# Fitting a Nanobody to a GIY-YIG Domain: A Worked Example

## The starting design and how it sits

The target is a GIY-YIG domain-containing protein from Gammaproteobacteria; the sequence used may be one domain of it. The binder is a nanobody, a single antibody domain that reaches its target mainly through three loops, CDR1, CDR2 and CDR3. Nothing here was measured in a laboratory: the structures and the binding outcomes alike are computed predictions.

Target sequence: MYLIRTRLNTLYAGVTTDVDRRFKEHASNSKKGARYLRGKGPLALMWHQAIGDKREAMSIEYKIKQIDRKKKLSLIHGSLTLDDILAHNK

Starting binder sequence: QVQLVETGGGLVQPGGSLRLSCTASGFTFSYYAMTWYRQAPGKQRELVAVIDPYGSYINYTDSVRGRFTISRDNTKNMVYLQMNSLKPEDTAVYYCNVGGSDSWGQGTQVTVSS

Computed backbone of the complex, before any changes:
């Protein structure tokens, strides 16, 4: 799981097997990047943590995408862990 | 592979200052927010400060706000922590980190003794 901050100070959550590659895709403004992030650079990778393998990460992507801004900031600031979020929304 | 090397710790009296440095490699440093954590004996590791790649987003844990300053140099792949007005409760091993990742260096010991 990773969190990207946009120029507009919004936080985008995603999952990937390769955070460096995925961030480069988002930052390039190419069709490979998320539509939501296009034209919203400069982008910053604020936080990332391993969730397990790709299958596990994708099975929880829907939950990760619904995390509100307060929880995203709490992850970045270390007052909340990914395990806290996943245990609450199994 | 991610490598993180912390330096600049030491023994200092209360009210003193230290500047910590972290050298980072094995990833594209300019993409990532960098963080400082600390771990006191018998306690869990806690986040101290975070800085985004551009220096435009900075946050601190409440106990260090106004006393500590995080900064970075993307040309040298380095992150810094300036610690002023040090207190005995700041005694810990300090670690830099790549945005909450599982990669850790050996850390640097900071001891503030009365």
């Amino acid at each position: 799981m990773y969190l990207i901050r946009t120029r507009l100070n919004t936080l985008y959550a995603g999952v990937t097997t390769d955070v460096d590659r995925r961030f480069k895709e988002h930052a390039s403004n190419s069709k490979k990047g998320a539509r939501y992030l296009r034209g919203k650079g400069p982008l910053a990778l604020m936080w990332h943590q391993a969730i397990g393998d790709k299958r596990e990460a994708m099975s929880i992507e829907y939950k990760i995408k619904q995390i509100d801004r307060k929880k995203k900031l709490s992850l970045i600031h270390g007052s909340l862990t990914l395990d806290d979020i996943l245990a609450h929304n199994k | 592979q991610v490598q993180l090397v912390e330096t600049g710790g030491g023994l200092v009296q209360p009210g003193g200052s230290l500047r910590l440095s972290c050298t980072a490699s094995g990833f594209t440093f300019s993409y990532y927010a960098m963080t400082w954590y600390r771990q006191a004996p018998g306690k869990q590791r806690e986040l101290v400060a975070v800085i985004d790649p551009y220096g435009s987003y900075i946050n601190y844990t409440d106990s260090v706000r106004g006393r500590f300053t995080i900064s970075r140099d993307n040309t040298k792949n380095m992150v810094y922590l300036q610690m002023n007005s040090l207190k005995p409760e700041d005694t810990a091993v300090y670690y830099c980190n790549v945005g909450g990742s599982d990669s850790w260096g050996q850390g640097t010991q900071v001891t503030v003794s009365s």

Residues are numbered sequentially along each chain. In the starting model, all three loops meet the target strand that runs from A44 to H48. In CDR1, binder Y31 and A33 each pair backbone to backbone with target L45. Y31 also lies against D20, F23 and K24, while Y32 hydrogen-bonds to D20 and touches V19, L45 and H48. T28 adds another hydrogen bond to D20.

CDR2 covers the other side. Binder D52 forms a salt bridge with target R5, P53 rests on A44, and Y54 covers P42, L43 and A44 while hydrogen-bonding to the backbone of L43. Y57 and N59 both hydrogen-bond to H77, which framework residue L47 also touches. In CDR3, G99 pairs with H48 through its backbone, flanked by V98 and S101. This design is the first baseline.

## CDR3 beside H48, and the strand next to it

G99Q, when placed in the baseline, is predicted to shift binding to the target unfavorably. G99 has no side chain, and its contact with target H48 is made entirely by backbone. The mutation adds a long, polar, flexible chain there. The model gives no dependable placement for the mutant, so its new contacts cannot be read. One plausible inference is that this chain finds no suitable partner beside H48. The baseline is unchanged.

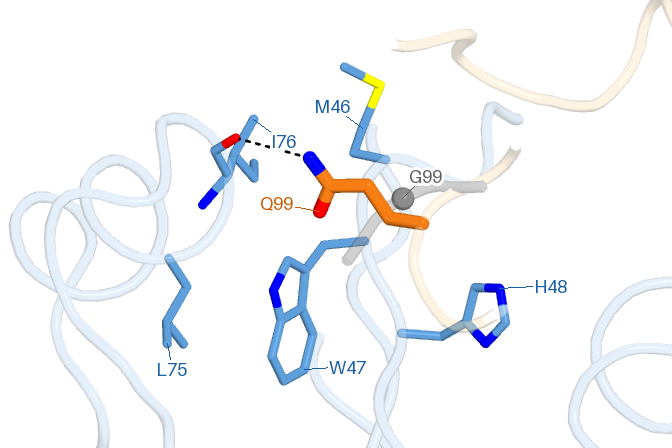
Close-up of G99Q with target residues M46, W47, H48, L75 and I76; the old side chain is gray, the new one orange and the target blue. Throughout, dashed lines are the polar contacts of just the one model drawn; the text counts only contacts that most of the models share.

For the double mutant A33N + Y54F, the predicted binding call is far weaker than the baseline. A33 is a small CDR1 residue that touches target M46 and pairs with L45 through its backbone. Y54, in CDR2, covers P42, L43 and A44 and hydrogen-bonds to the L43 backbone. Phenylalanine keeps the ring but lacks the hydroxyl, so it cannot make that side-chain hydrogen bond, which may be part of the cost. The mutant's pose is too uncertain to confirm this, and the two mutations are not separated. The baseline stands.

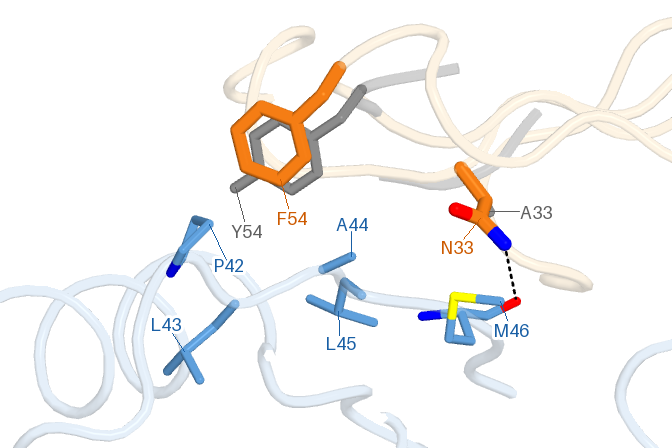
Close-up of A33N and Y54F with target residues P42, L43, A44, L45 and M46.

For G99F, the model output is severely impaired binding to the target. The mutation returns to the glycine that pairs with H48, now adding a large aromatic ring. Again the model cannot place the mutant reliably, so no replacement contact can be claimed. The likely difficulty is fitting a bulky, flat side chain where the baseline has none. G99 remains in the baseline.

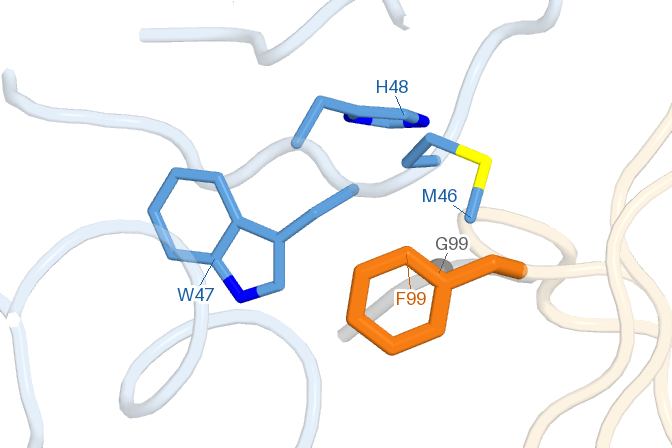
Close-up of G99F with target residues M46, W47 and H48.

The V98I mutant shows essentially unchanged predicted binding to the target. V98 lies against target H48, and isoleucine, only slightly larger and equally nonpolar, does the same. Elsewhere the model loses a few packing contacts: Y32 with V19, D52 with M46, and Y54 with A44. The similarity of the two side chains probably explains the small effect. With no gain to carry forward, the baseline keeps V98.

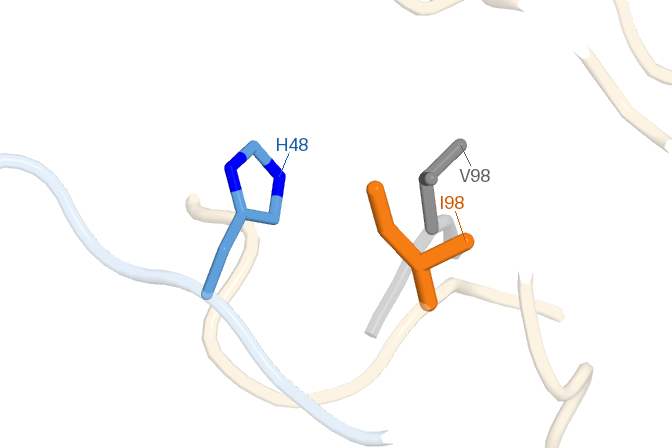
Close-up of V98I with target residue H48.

## CDR1 and CDR2 along the central strand

The model says Y31R + A33F greatly weakens the interface with the target. Y31 touches D20, F23 and K24, and both binder residues pair with L45 through their backbones. Arginine could in principle attract D20, but it also brings positive charge close to K24; phenylalanine puts a large ring where A33 sits against M46. Charge repulsion and crowding are both possible causes, but the mutant has no trustworthy pose and the mutations were made together. Neither is carried forward.

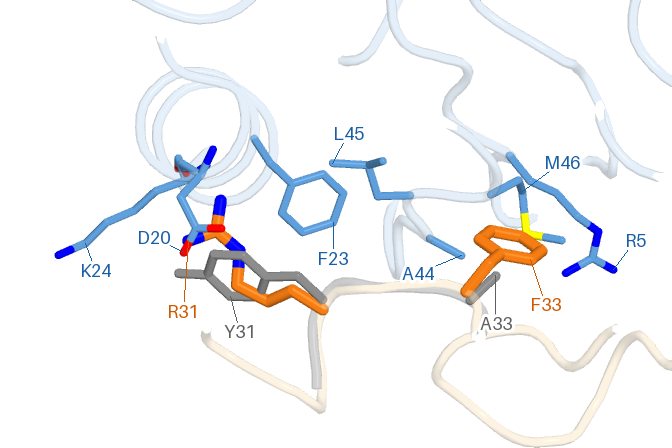
Close-up of Y31R and A33F, laid onto the earlier design's pose, with target residues R5, D20, F23, K24, A44, L45 and M46.

Assessed with A33I + V50T + S56W, the binder is predicted to underperform the baseline. A33 is the small residue against M46; V50 only grazes H77, and S56 only grazes R5. The mutations add a branched nonpolar chain, a more polar residue and a large aromatic ring, respectively. No confident arrangement emerges, so the loss cannot be assigned to one of them. Added bulk at 33 or 56 is a reasonable suspect. The baseline does not change.

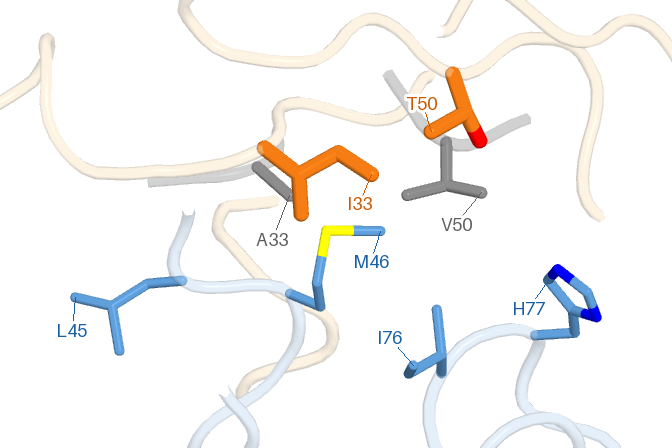
Close-up of A33I and V50T with target residues L45, M46, I76 and H77.

Y32F + Y54L, when placed in the baseline, is predicted to shift binding to the target strongly and unfavorably. Y32 hydrogen-bonds to D20 while touching V19, L45 and H48; Y54 hydrogen-bonds to the L43 backbone and covers its neighbors. Neither phenylalanine nor leucine has a polar side-chain group to replace those hydrogen bonds. That shared loss of polarity is a likely reason, although the pose is unresolved and the individual shares are unknown. Both tyrosines stay in the baseline.

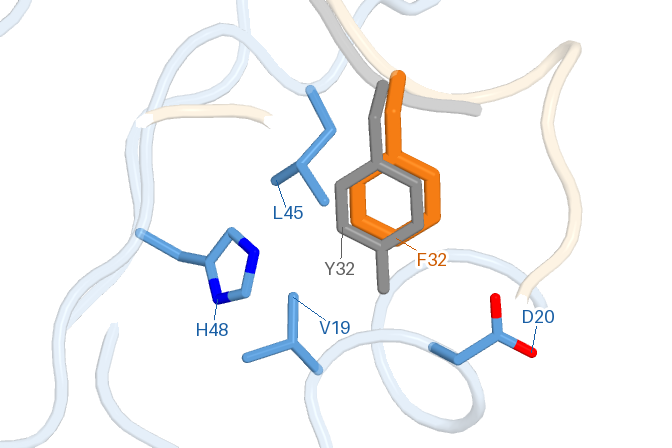
Close-up of Y32F with target residues V19, D20, L45 and H48.

## The L43 contact and the turn of CDR3

For Y54H + G99P, the predicted binding call is improved relative to the baseline. At 54, histidine still touches P42 and hydrogen-bonds to the L43 backbone, but gives up tyrosine's packing on L43 and A44. At 99, proline keeps the backbone pairing with H48 and newly packs on M46, W47 and I76. The added nonpolar contact from proline is a plausible source of the gain, but the pair was not split, so neither mutation earns sole credit. Both enter the new baseline.

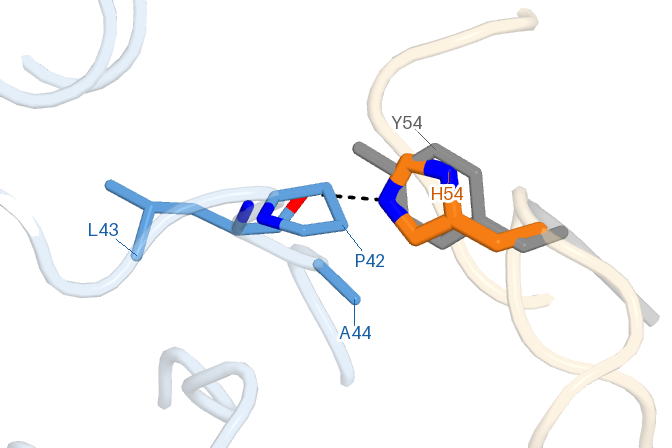
Close-up of Y54H with target residues P42, L43 and A44.

For P99I, the model output is severely impaired binding to the target. The baseline proline touches M46, W47 and I76 and pairs with H48 through its backbone. Isoleucine is also nonpolar, so greasiness alone does not seem to satisfy this position. Proline's compact, rigid ring may suit it better than a branched, more flexible chain, though the mutant has no reliable pose in which to check. P99 remains.

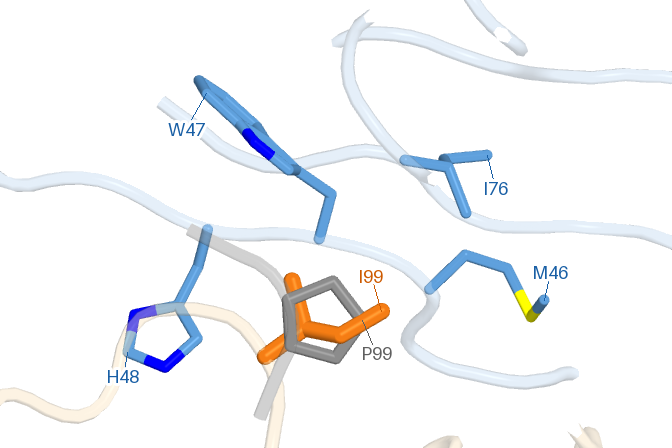
Close-up of P99I with target residues M46, W47, H48 and I76.

## CDR2 over R5 and H77

The D52V + P53S mutant shows greatly reduced predicted binding to the target. D52 forms a salt bridge with target R5 and touches M46; P53 rests on A44. Here the mutant's contacts can be read. V52 packs on A44 and M46 but cannot pair with R5, and S53 makes only slight contact with L43 and A44. Hydrogen bonds from S56 to R5 and from Y57 to H77 also vanish. Losing the negative charge opposite R5 is the clearest likely cause, though P53S may contribute. The baseline keeps D52 and P53.

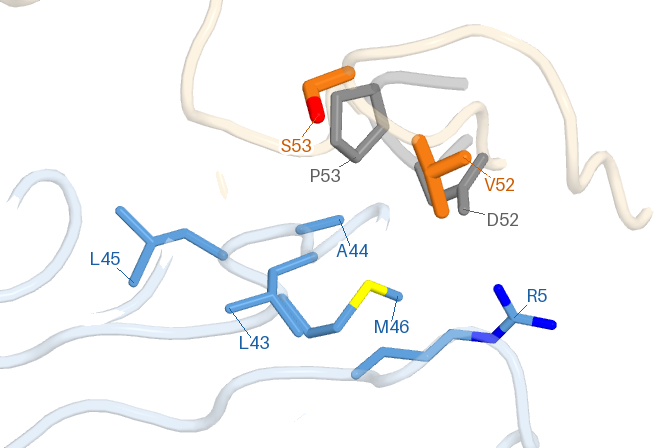
Close-up of D52V and P53S with target residues R5, L43, A44, L45 and M46.

The model says N59Q strengthens the interface with the target. In the current baseline N59 makes only marginal contact with H77, and Q59 does no more. Glutamine has the same polar group on a longer chain, but the contacts do not show how that helps. The prediction therefore supports the mutation without explaining it. Q59 joins the baseline.

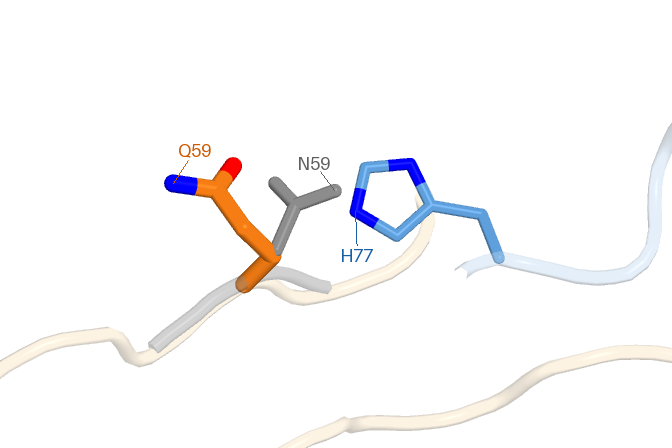
Close-up of N59Q with target residue H77.

## CDR1 at D20, with its neighboring loops

Assessed with Y32R + G55N + S101N, the binder is predicted to outperform the baseline. R32 replaces the tyrosine's hydrogen bond to D20 with a salt bridge and still packs on L45, but leaves V19 and H48. G55 has no steady target contact before or after. S101 gives up a backbone pairing with H48, and N101 only brushes that residue. Around them, Y31 gains a hydrogen bond to D20 but no longer packs on it, S56 gains a backbone hydrogen bond to R5, and T28 loses its hydrogen bonds to D20. Opposite charges at R32 and D20 offer a plausible reason for the gain, but the three mutations were not tested apart. All three are carried forward.

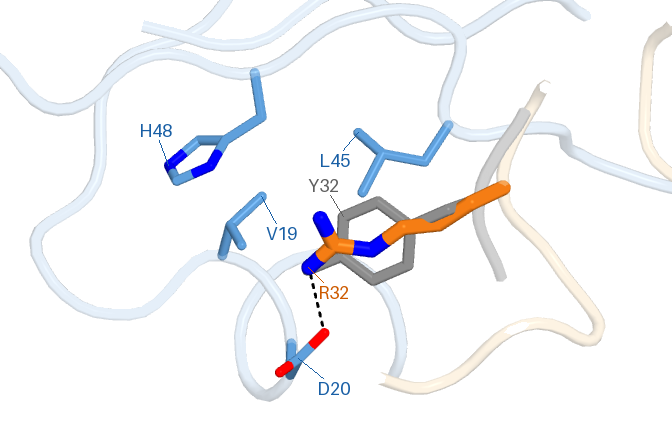
Close-up of Y32R with target residues V19, D20, L45 and H48.

Y31L + S56Q + G100R, when placed in the baseline, is predicted to shift binding to the target strongly and unfavorably. Y31 now hydrogen-bonds to D20, touches F23 and L45, and pairs with the L45 backbone. S56 hydrogen-bonds to R5 through both its side chain and its backbone, while G100 lies lightly near W47, H48 and Q49. Leucine cannot supply the side-chain hydrogen bond to D20, which may matter. With no clear pose and three mutations at once, the blame stays shared. The baseline is retained.

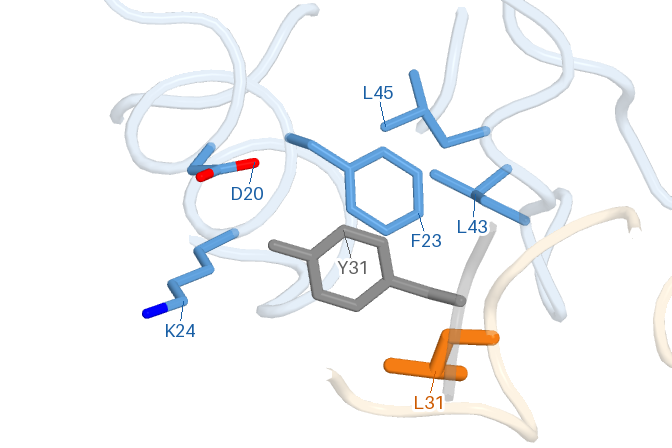
Close-up of Y31L with target residues D20, F23, K24, L43 and L45.

For R32Y + G100A, the predicted binding call is far weaker than the baseline. Y32 recovers packing on D20, L45 and H48 and a hydrogen bond to D20, but the salt bridge is gone. A100 packs on H48, while P99 loses its backbone pairing with H48 and its contact with I76. Y31 packs on D20 again but loses its hydrogen bond there. Loss of the charge pair is a likely contributor; the disturbance around P99 is another candidate, and the paired mutations leave the balance open. R32 and G100 stay.

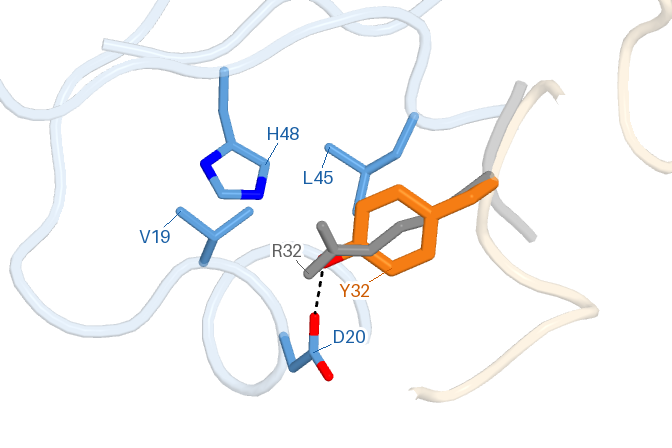
Close-up of R32Y with target residues V19, D20, L45 and H48.

## CDR1 and CDR2 changed together

For A33I + V50N + H54R, the model output is severely impaired binding to the target. A33 sits against M46 and pairs with L45; V50 lightly touches I76 and H77; H54 touches P42 and hydrogen-bonds to the L43 backbone. The mutations enlarge the first side chain, make the second polar and give the third a longer, charged chain. Any of these could disturb the fit, but no reliable pose shows which does. The baseline is kept.

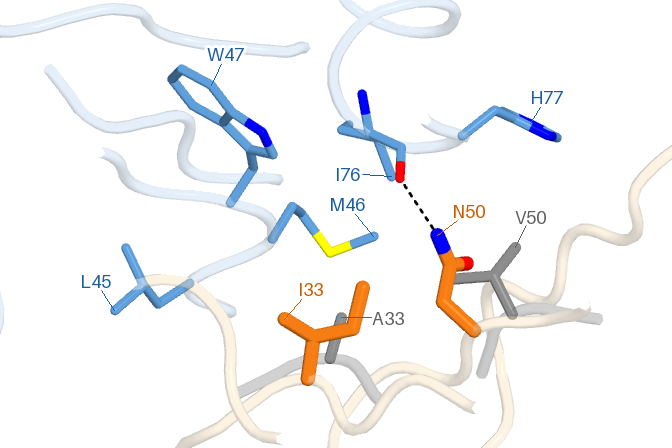
Close-up of A33I and V50N with target residues L45, M46, W47, I76 and H77.

The Y31H + P53W + S56E mutant shows greatly reduced predicted binding to the target. Y31 contacts D20, F23 and L45, P53 rests on A44, and S56 hydrogen-bonds to R5. Glutamate's negative charge might be expected to suit R5, yet the combination fails in the model. The large tryptophan replacing compact P53 may crowd the surface near A44, but without a confident pose this remains a guess. None of the three is adopted.

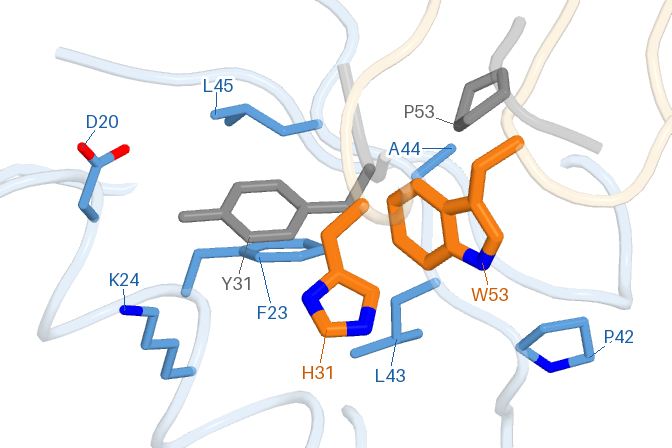
Close-up of Y31H and P53W with target residues D20, F23, K24, P42, L43, A44 and L45.

## The finished interface

The best design is the baseline carrying Y32R, Y54H, G55N, N59Q, G99P and S101N. Its predicted binding is far better than that of the starting design, and its modelled interface is held with moderate confidence.

Final binder sequence: QVQLVETGGGLVQPGGSLRLSCTASGFTFSYRAMTWYRQAPGKQRELVAVIDPHNSYIQYTDSVRGRFTISRDNTKNMVYLQMNSLKPEDTAVYYCNVPGNDSWGQGTQVTVSS

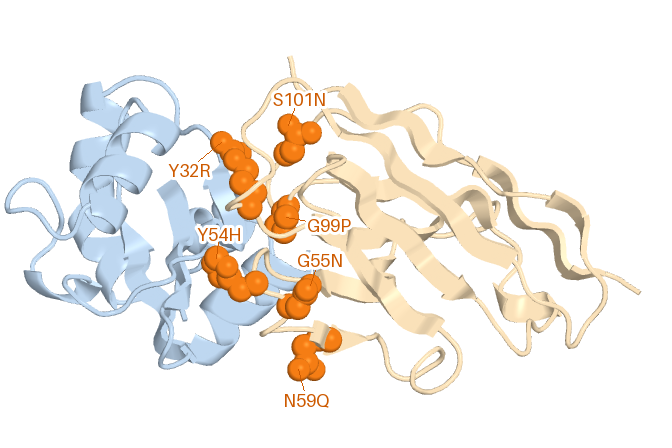
The whole final complex, with the target pale blue, the binder pale orange and the side chains that differ from the start shown as orange spheres.

## What this target wants from a binder

The predictions favor charge matched to charge at the two ends of the site. Position 52 needs an acid facing target R5, and position 32 does well with a base facing D20. Tyrosine at 32 can also reach D20, but the return to it, made alongside G100A, is predicted to be costly.

Along the central strand, the predictions favor keeping Y31 and a small A33. Arginine, leucine and histidine at 31, and asparagine, phenylalanine and isoleucine at 33, all appear in weakened mutants, though always with other mutations. At 54, the favored side chain can hydrogen-bond to the L43 backbone without being large: histidine appears in an improved pair, whereas phenylalanine, leucine and arginine appear in losing combinations.

Position 99 is the most selective. Proline is favored as part of a pair and again over isoleucine, while glutamine and phenylalanine each do worse than the original glycine. A compact, rigid residue that preserves the backbone pairing with H48 seems to suit it; flexible or bulky ones do not. Nearby, V98 tolerates isoleucine, and G100 is best left alone on present evidence.

Compact P53 and S56 are also worth keeping, since every combination that replaces them is predicted to be weaker. Glutamine at 59 is favored for reasons the contacts do not reveal. L47 and Y57 contribute contacts near H77, but neither was varied, so their side-chain requirements remain open. Above all, the predictions advise against giving up the charge opposite R5, or adding bulk where the binder's backbone already pairs with the strand.